Substitutions in a nanobody against a bacterial nucleotidyltransferase domain protein

The target was a bacterial polymerase beta nucleotidyltransferase domain-containing protein: MNLLKYKKANIIVNRIIRGYKPEKVIVFGSYARGDIHQGSDLDLVIIKNTKKKFLKRMDEVLELCDGEIAVGPLIYTQEEFDRMLSEGNDFLETVVKEGIVVYER

The starting nanobody, numbered sequentially, was: QVQLQESGGGLVQPGGSLRLSCAASGFGFGMYDMSWVRQAPGEGREWVSSIIGPPSITYYADSVKGRFTIARDNVKNTLYLLMDSLKSDDTAVYYCARRLIFSGVMSWGQGTQVTVSS

Structure prediction before any mutation:
Amino acid sequence: MNLLKYKKANIIVNRIIRGYKPEKVIVFGSYARGDIHQGSDLDLVIIKNTKKKFLKRMDEVLELCDGEIAVGPLIYTQEEFDRMLSEGNDFLETVVKEGIVVYER
Amino acid sequence: QVQLQESGGGLVQPGGSLRLSCAASGFGFGMYDMSWVRQAPGEGREWVSSIIGPPSITYYADSVKGRFTIARDNVKNTLYLLMDSLKSDDTAVYYCARRLIFSGVMSWGQGTQVTVSS
Repeated sequence: MNLLKYKKANIIVNRIIRGYKPEKVIVFGSYARGDIHQGSDLDLVIIKNTKKKFLKRMDEVLELCDGEIAVGPLIYTQEEFDRMLSEGNDFLETVVKEGIVVYER
Repeated sequence: QVQLQESGGGLVQPGGSLRLSCAASGFGFGMYDMSWVRQAPGEGREWVSSIIGPPSITYYADSVKGRFTIARDNVKNTLYLLMDSLKSDDTAVYYCARRLIFSGVMSWGQGTQVTVSS
């Protein structure tokens, strides 16, 4: 994945790293495939150890985004991510197959 | 635990060829961009080549373009560097590196020595 070519996406991911302080950020979808057009979502799986509920996690990440590009963040704890993969979750299997880790603490 | 283990180095004459391998374990190899870096005696580390993506996109330092080829096998969790037309200036320890856009180099292997006799 060639994220270095996409300035706005890089700025947003940096904001998330500094402001949300996740353990890991994975890019998937059109950005990972290099299939970017105007209106493409920046699809992220974010690993963050937190006890906050799913919607609160999403709100916190989206507050760091500037609205210039659409961001689709999904936030799991490491335990949730590992468990869902071990249970054969189709979506996360696709993320592992096609996604690229761009940050890891 | 993350492990990177390079092999395939050796002594070769100018104009010769070598294939370096890096066996990876302890992480989801296919999800990470990977690089080769080298260090000659008494010098700093010099980036050689990277493979990023899918689809895989390769990059090379100017000093090795046309002579070296980076490749990966995500089934065997192995990174390769095919080195042709070797020169004395290529003499160095070659390291496999796991590199992240926003984290820099996270892990290094132990290195494998390449010596090109002058």

All structures and binding outcomes here came from computation, and none was measured.

1. The first substitution was L to R at position 100, in CDR3, where the leucine lay against target V101 and E104. With this change, predicted affinity fell below that of the starting design, which remained the current lead. The arginine could not be placed reliably. Despite the nearby acid, this spot may prefer a nonpolar side chain.

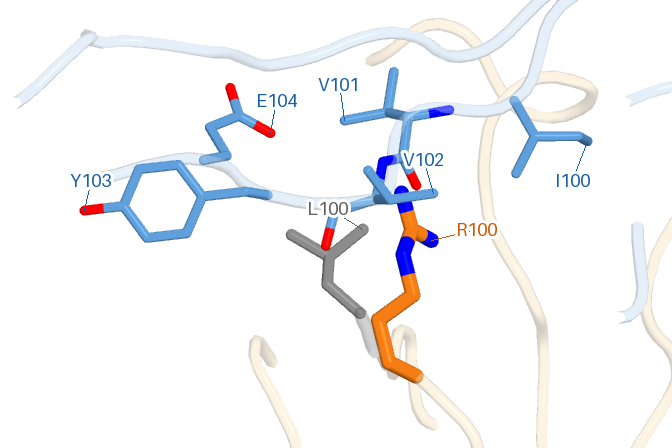
L to R at position 100, overlaid on the earlier pose, with the old side chain gray, the new one orange and target residues, including V101 and E104, blue. In every panel, a dashed line is a polar contact in that particular model; the text goes by what most predictions agree on, which may be fewer bonds.

2. This trial combined D to M at position 33 (CDR1) with I to S at position 101 (CDR3). D33 grazed target M1 and I100, while I101 rested on target L4. The prediction was weaker binding than the current lead, with no dependable pose. Serine may have given up a hydrophobic contact, but either substitution could have been responsible.

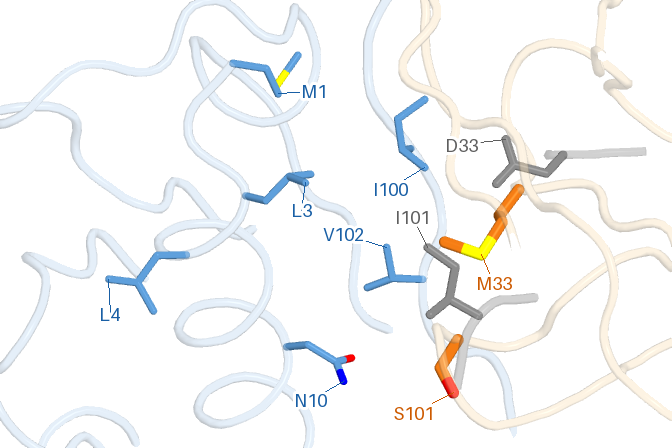
D to M at position 33 and I to S at position 101, with target M1, L4 and I100.

3. Y to F at position 32 removed the hydroxyl from a CDR1 tyrosine that touched target V101 and hydrogen-bonded to target E104. The variant was expected to bind more weakly than the current lead. Its pose was uncertain, but phenylalanine keeps the ring, so the missing hydrogen bond was the likely cause.

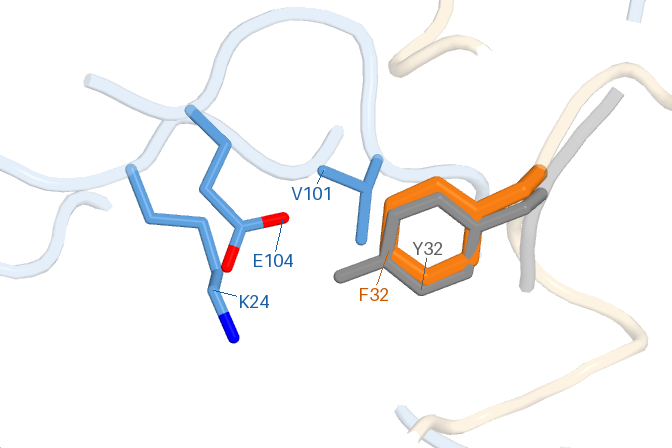
Y to F at position 32, overlaid on the earlier pose, with target K24, V101 and E104.

4. I to F at position 101 replaced the side chain resting on target L4. In silico, this lowered affinity, and no clear binding mode emerged. Hydrophobicity alone was apparently insufficient, perhaps because a rigid ring fitted less well than isoleucine.

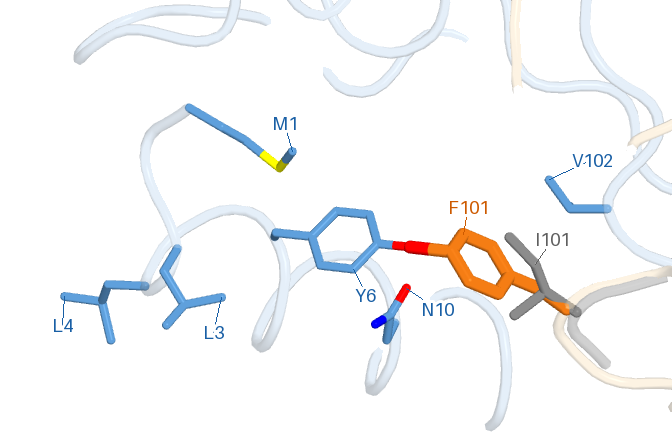
I to F at position 101, with target L3, L4 and V102.

5. Next came G to T at position 28 (CDR1) and P to N at position 55 (CDR2). G28 had no steady contact, and P55 brushed target R33. Given both, the model expected greatly improved binding, and this became the current lead. T28 only grazed target V96, as N55 did target R33. Elsewhere, binder Y32 gained packing against target E104, and binder P54 against target A32 and R33. Replacing glycine and proline changes backbone preferences, so the loops may have settled better, though neither substitution was tested alone.

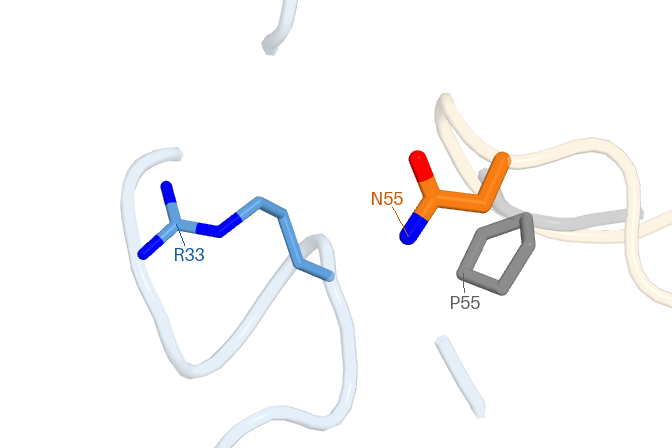
P to N at position 55, with target R33.

6. G to E at position 53 (CDR2) accompanied F to W at position 102 (CDR3). G53 lightly touched target M1, A32 and I100. F102 nestled among target L3, N10, V13, N14, I17, V102 and Y103, with a backbone hydrogen bond to that V102. The pair severely undermined the predicted interaction, leaving no trustworthy pose. Either larger side chain may have run out of room.

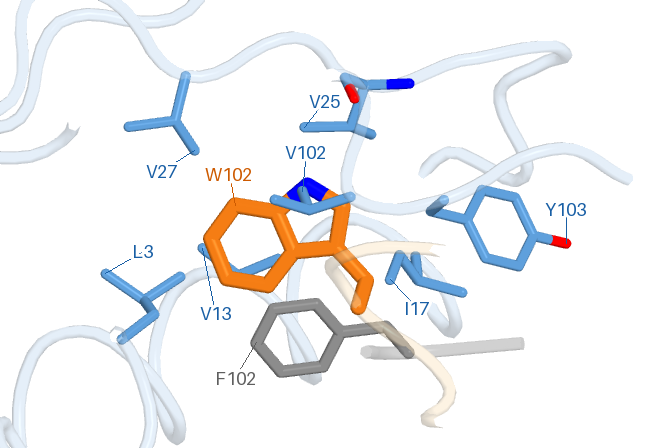
F to W at position 102, overlaid on the earlier pose, with target L3, V13, I17 and Y103.

7. This trial made M to F at position 31 (CDR1) and N to G at position 55. M31 contacted target I26, V96 and V101, pairing backbones with the last, while N55 skimmed target R33. With these substitutions, predicted affinity dropped sharply, and the new contacts were unresolved. A ring may have fitted worse than flexible methionine, or glycine may have loosened CDR2.

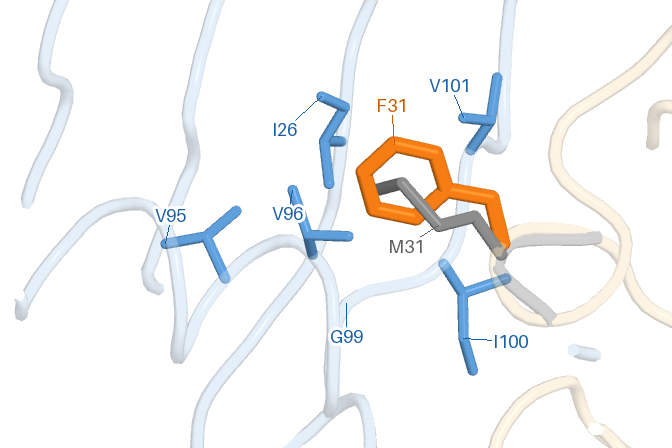
M to F at position 31, with target I26, V96 and V101.

8. P to D at position 54 replaced a CDR2 proline lying against target A32, R33, E98 and I100. The computed call was much weaker binding than the current lead. No reliable pose was obtained, but repulsion from target E98 or the cost of burying a charge would be plausible reasons.

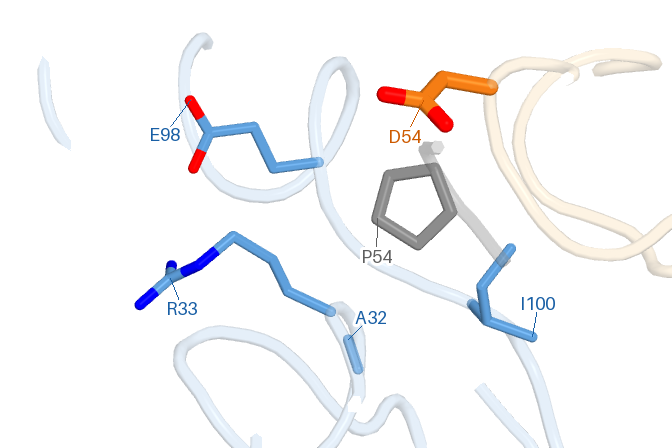
P to D at position 54, overlaid on the earlier pose, with target A32, R33, E98 and I100.

9. In CDR3, R to P at position 99 joined F to I at position 102. R99 just reached target V101, whereas F102 filled the site between the target's V13 helix and V102 strand. This variant was expected to bind far more weakly than the current lead, and its placement was unclear. Isoleucine may have underfilled the site, or proline may have distorted the loop.

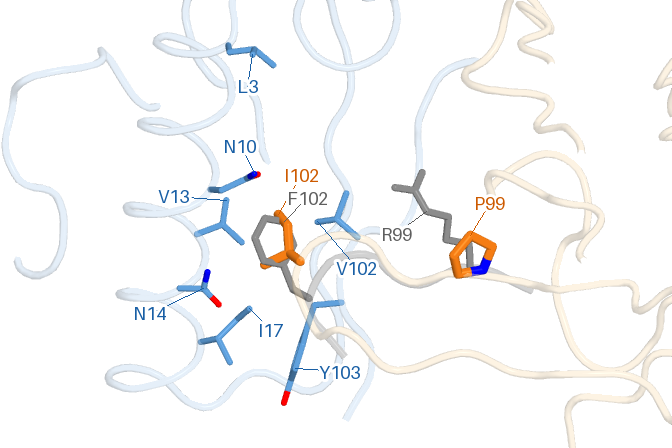
R to P at position 99 and F to I at position 102, with target V13, I17, V102 and Y103.

10. G to L at position 53 came with Y to L at position 59, both in CDR2. The old contacts were slight: G53 with target M1, A32 and I100, and Y59 with target N2. In silico, affinity fell steeply, without a convincing pose. Position 53 may need glycine's small size or backbone freedom, although it was never changed alone.

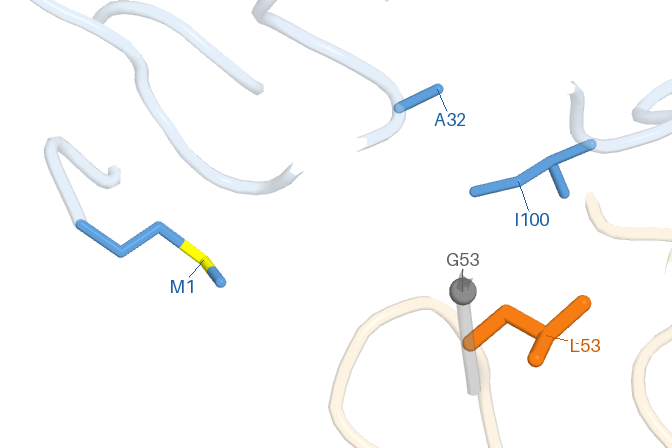
G to L at position 53, with target M1, A32 and I100.

11. R to P at position 98 and S to R at position 103 altered two CDR3 partners of target E104. R98 formed a salt bridge with it, and S103 hydrogen-bonded to its backbone. Given these substitutions, the model expected greatly diminished binding and offered no firm pose. Proline cannot make that salt bridge, which probably mattered, though the new arginine may also have contributed.

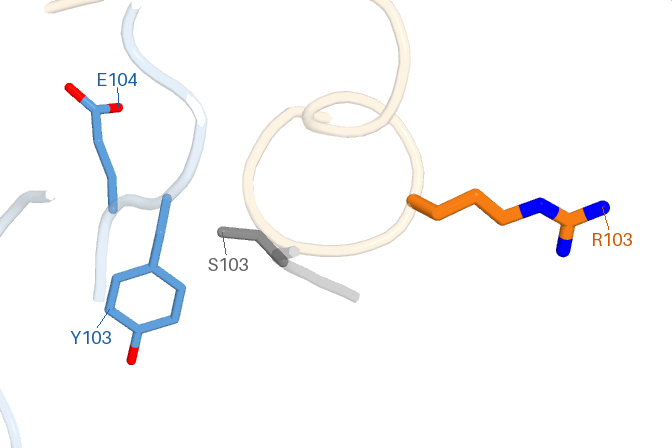
S to R at position 103, overlaid on the earlier pose, with target Y103 and E104.

12. D to E at position 33 was paired with P to I at position 54. D33 grazed target M1 and I100, while P54 met target A32, R33, E98 and I100. Together they reinforced the predicted interaction, and both were carried into the current lead. E33 only brushed target M1, and I54 lay against target K97 and E98. Binder M31 gained contact with target G99, binder I52 met target I100, and binder N55 hydrogen-bonded to the backbone of target R33. CDR2 may have reseated, with isoleucine covering the nonpolar stems of charged residues, but the credit could not be divided.

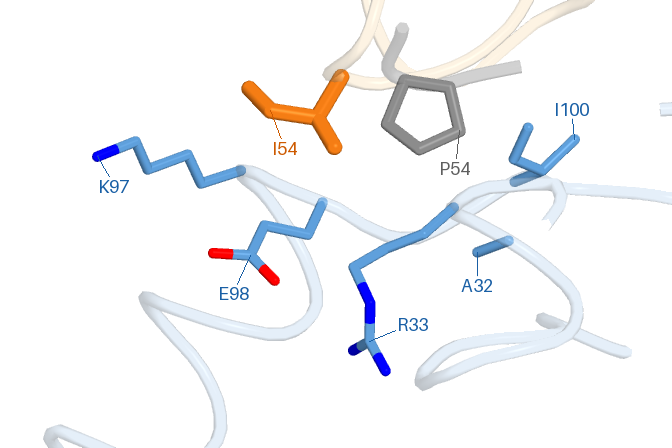
P to I at position 54, with target R33, K97, E98 and I100.

13. M to W at position 31 enlarged the residue touching target I26, V96, G99 and V101. With this substitution, predicted affinity fell far below the current lead's. Tryptophan lost target G99 but kept the other contacts, reached target F81 and hydrogen-bonded to the backbone of target V96. Binder I101 also picked up target L3. These contacts did not explain the drop.

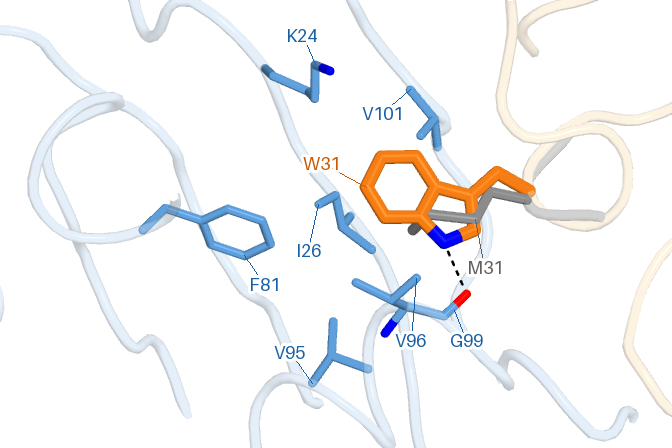
M to W at position 31, with target I26, F81, V96 and V101.

14. This trial combined Y to W at position 32 with I to F at position 54. Y32 touched target V101 and E104, hydrogen-bonding to the latter, and I54 covered target K97 and E98. The prediction was much weaker binding than the current lead, with the geometry left in doubt. Losing the tyrosine hydroxyl may have hurt again, as might extra bulk at either position.

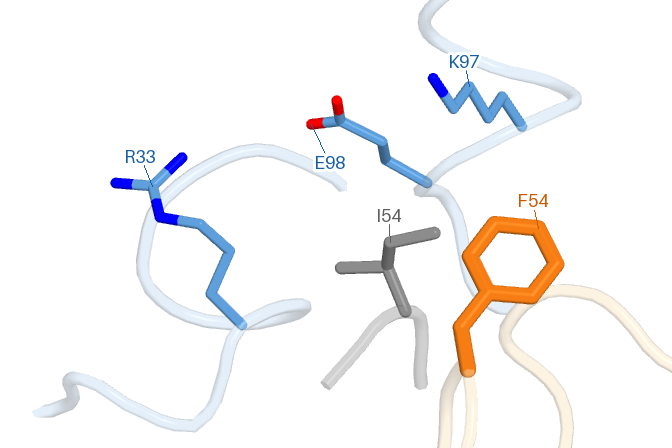
I to F at position 54, overlaid on the earlier pose, with target R33, K97 and E98.

15. I to F at position 52 changed a CDR2 residue that sat against target M1 and I100. The variant was expected to bind much less tightly than the current lead. F52 made no lasting target contact, suggesting that the ring could not occupy the isoleucine's space.

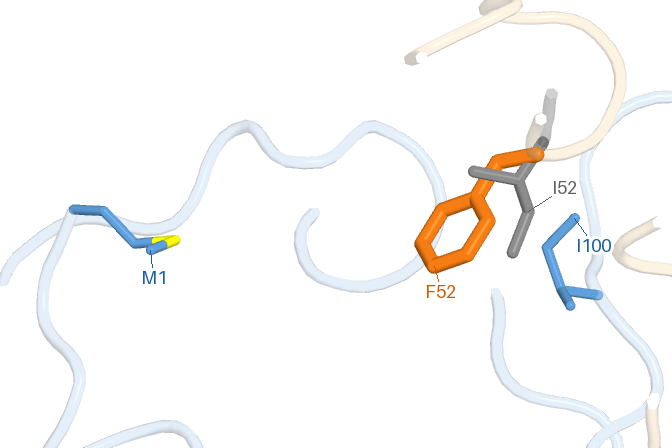
I to F at position 52, with target M1 and I100.

16. L to V at position 100 shortened the side chain lying on target V101, Y103 and E104. In silico, affinity rose, and this became the current lead. The valine contacted target V101, V102 and Y103, while binder M106 gained target E104 and binder Y59 settled against target N2. Valine is compact and favors an extended backbone, which may have helped CDR3 lie along the target strand.

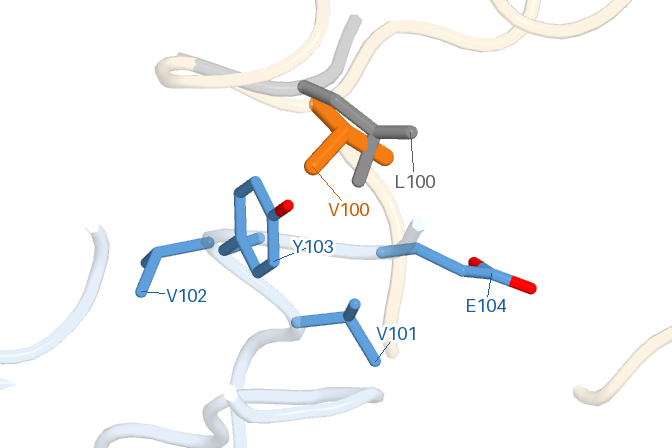
L to V at position 100, with target V101, V102, Y103 and E104.

The best design came from trial 16, carried T28, E33, I54, N55 and V100, and was predicted to bind far better than the start, with a confidently modelled interface: QVQLQESGGGLVQPGGSLRLSCAASGFTFGMYEMSWVRQAPGEGREWVSSIIGINSITYYADSVKGRFTIARDNVKNTLYLLMDSLKSDDTAVYYCARRVIFSGVMSWGQGTQVTVSS

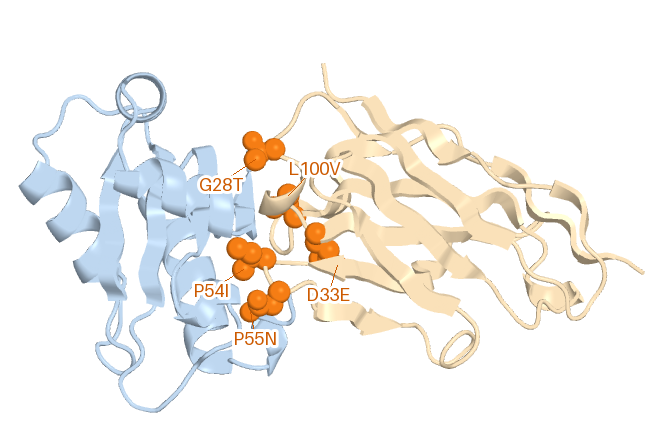
The final complex, with the target pale blue, the binder pale orange and side chains that differ from the start as orange spheres.

Overall, the predictions favored a binder that gripped the target's I100 to E104 strand through backbone hydrogen bonds from binder positions 31 and 102. The preferred side chains there were methionine, against target I26 and V96, and phenylalanine, against target V13 and I17. Target E104 was best served by polar partners: the binder's Y32 hydroxyl, R98 charge and S103 hydrogen bond.

Around those anchors, the predictions favored branched aliphatic residues on the binder, namely I52, I54, V100 and I101. T28 with N55, and E33 with I54, were supported only as pairs. The clearest things to avoid were aromatics at 52 and 101, tryptophan at 31, aspartate at 54, arginine at 100 and loss of the Y32 hydroxyl. Replacing binder G53, R98 or F102 also looked risky, though that evidence came only from double substitutions.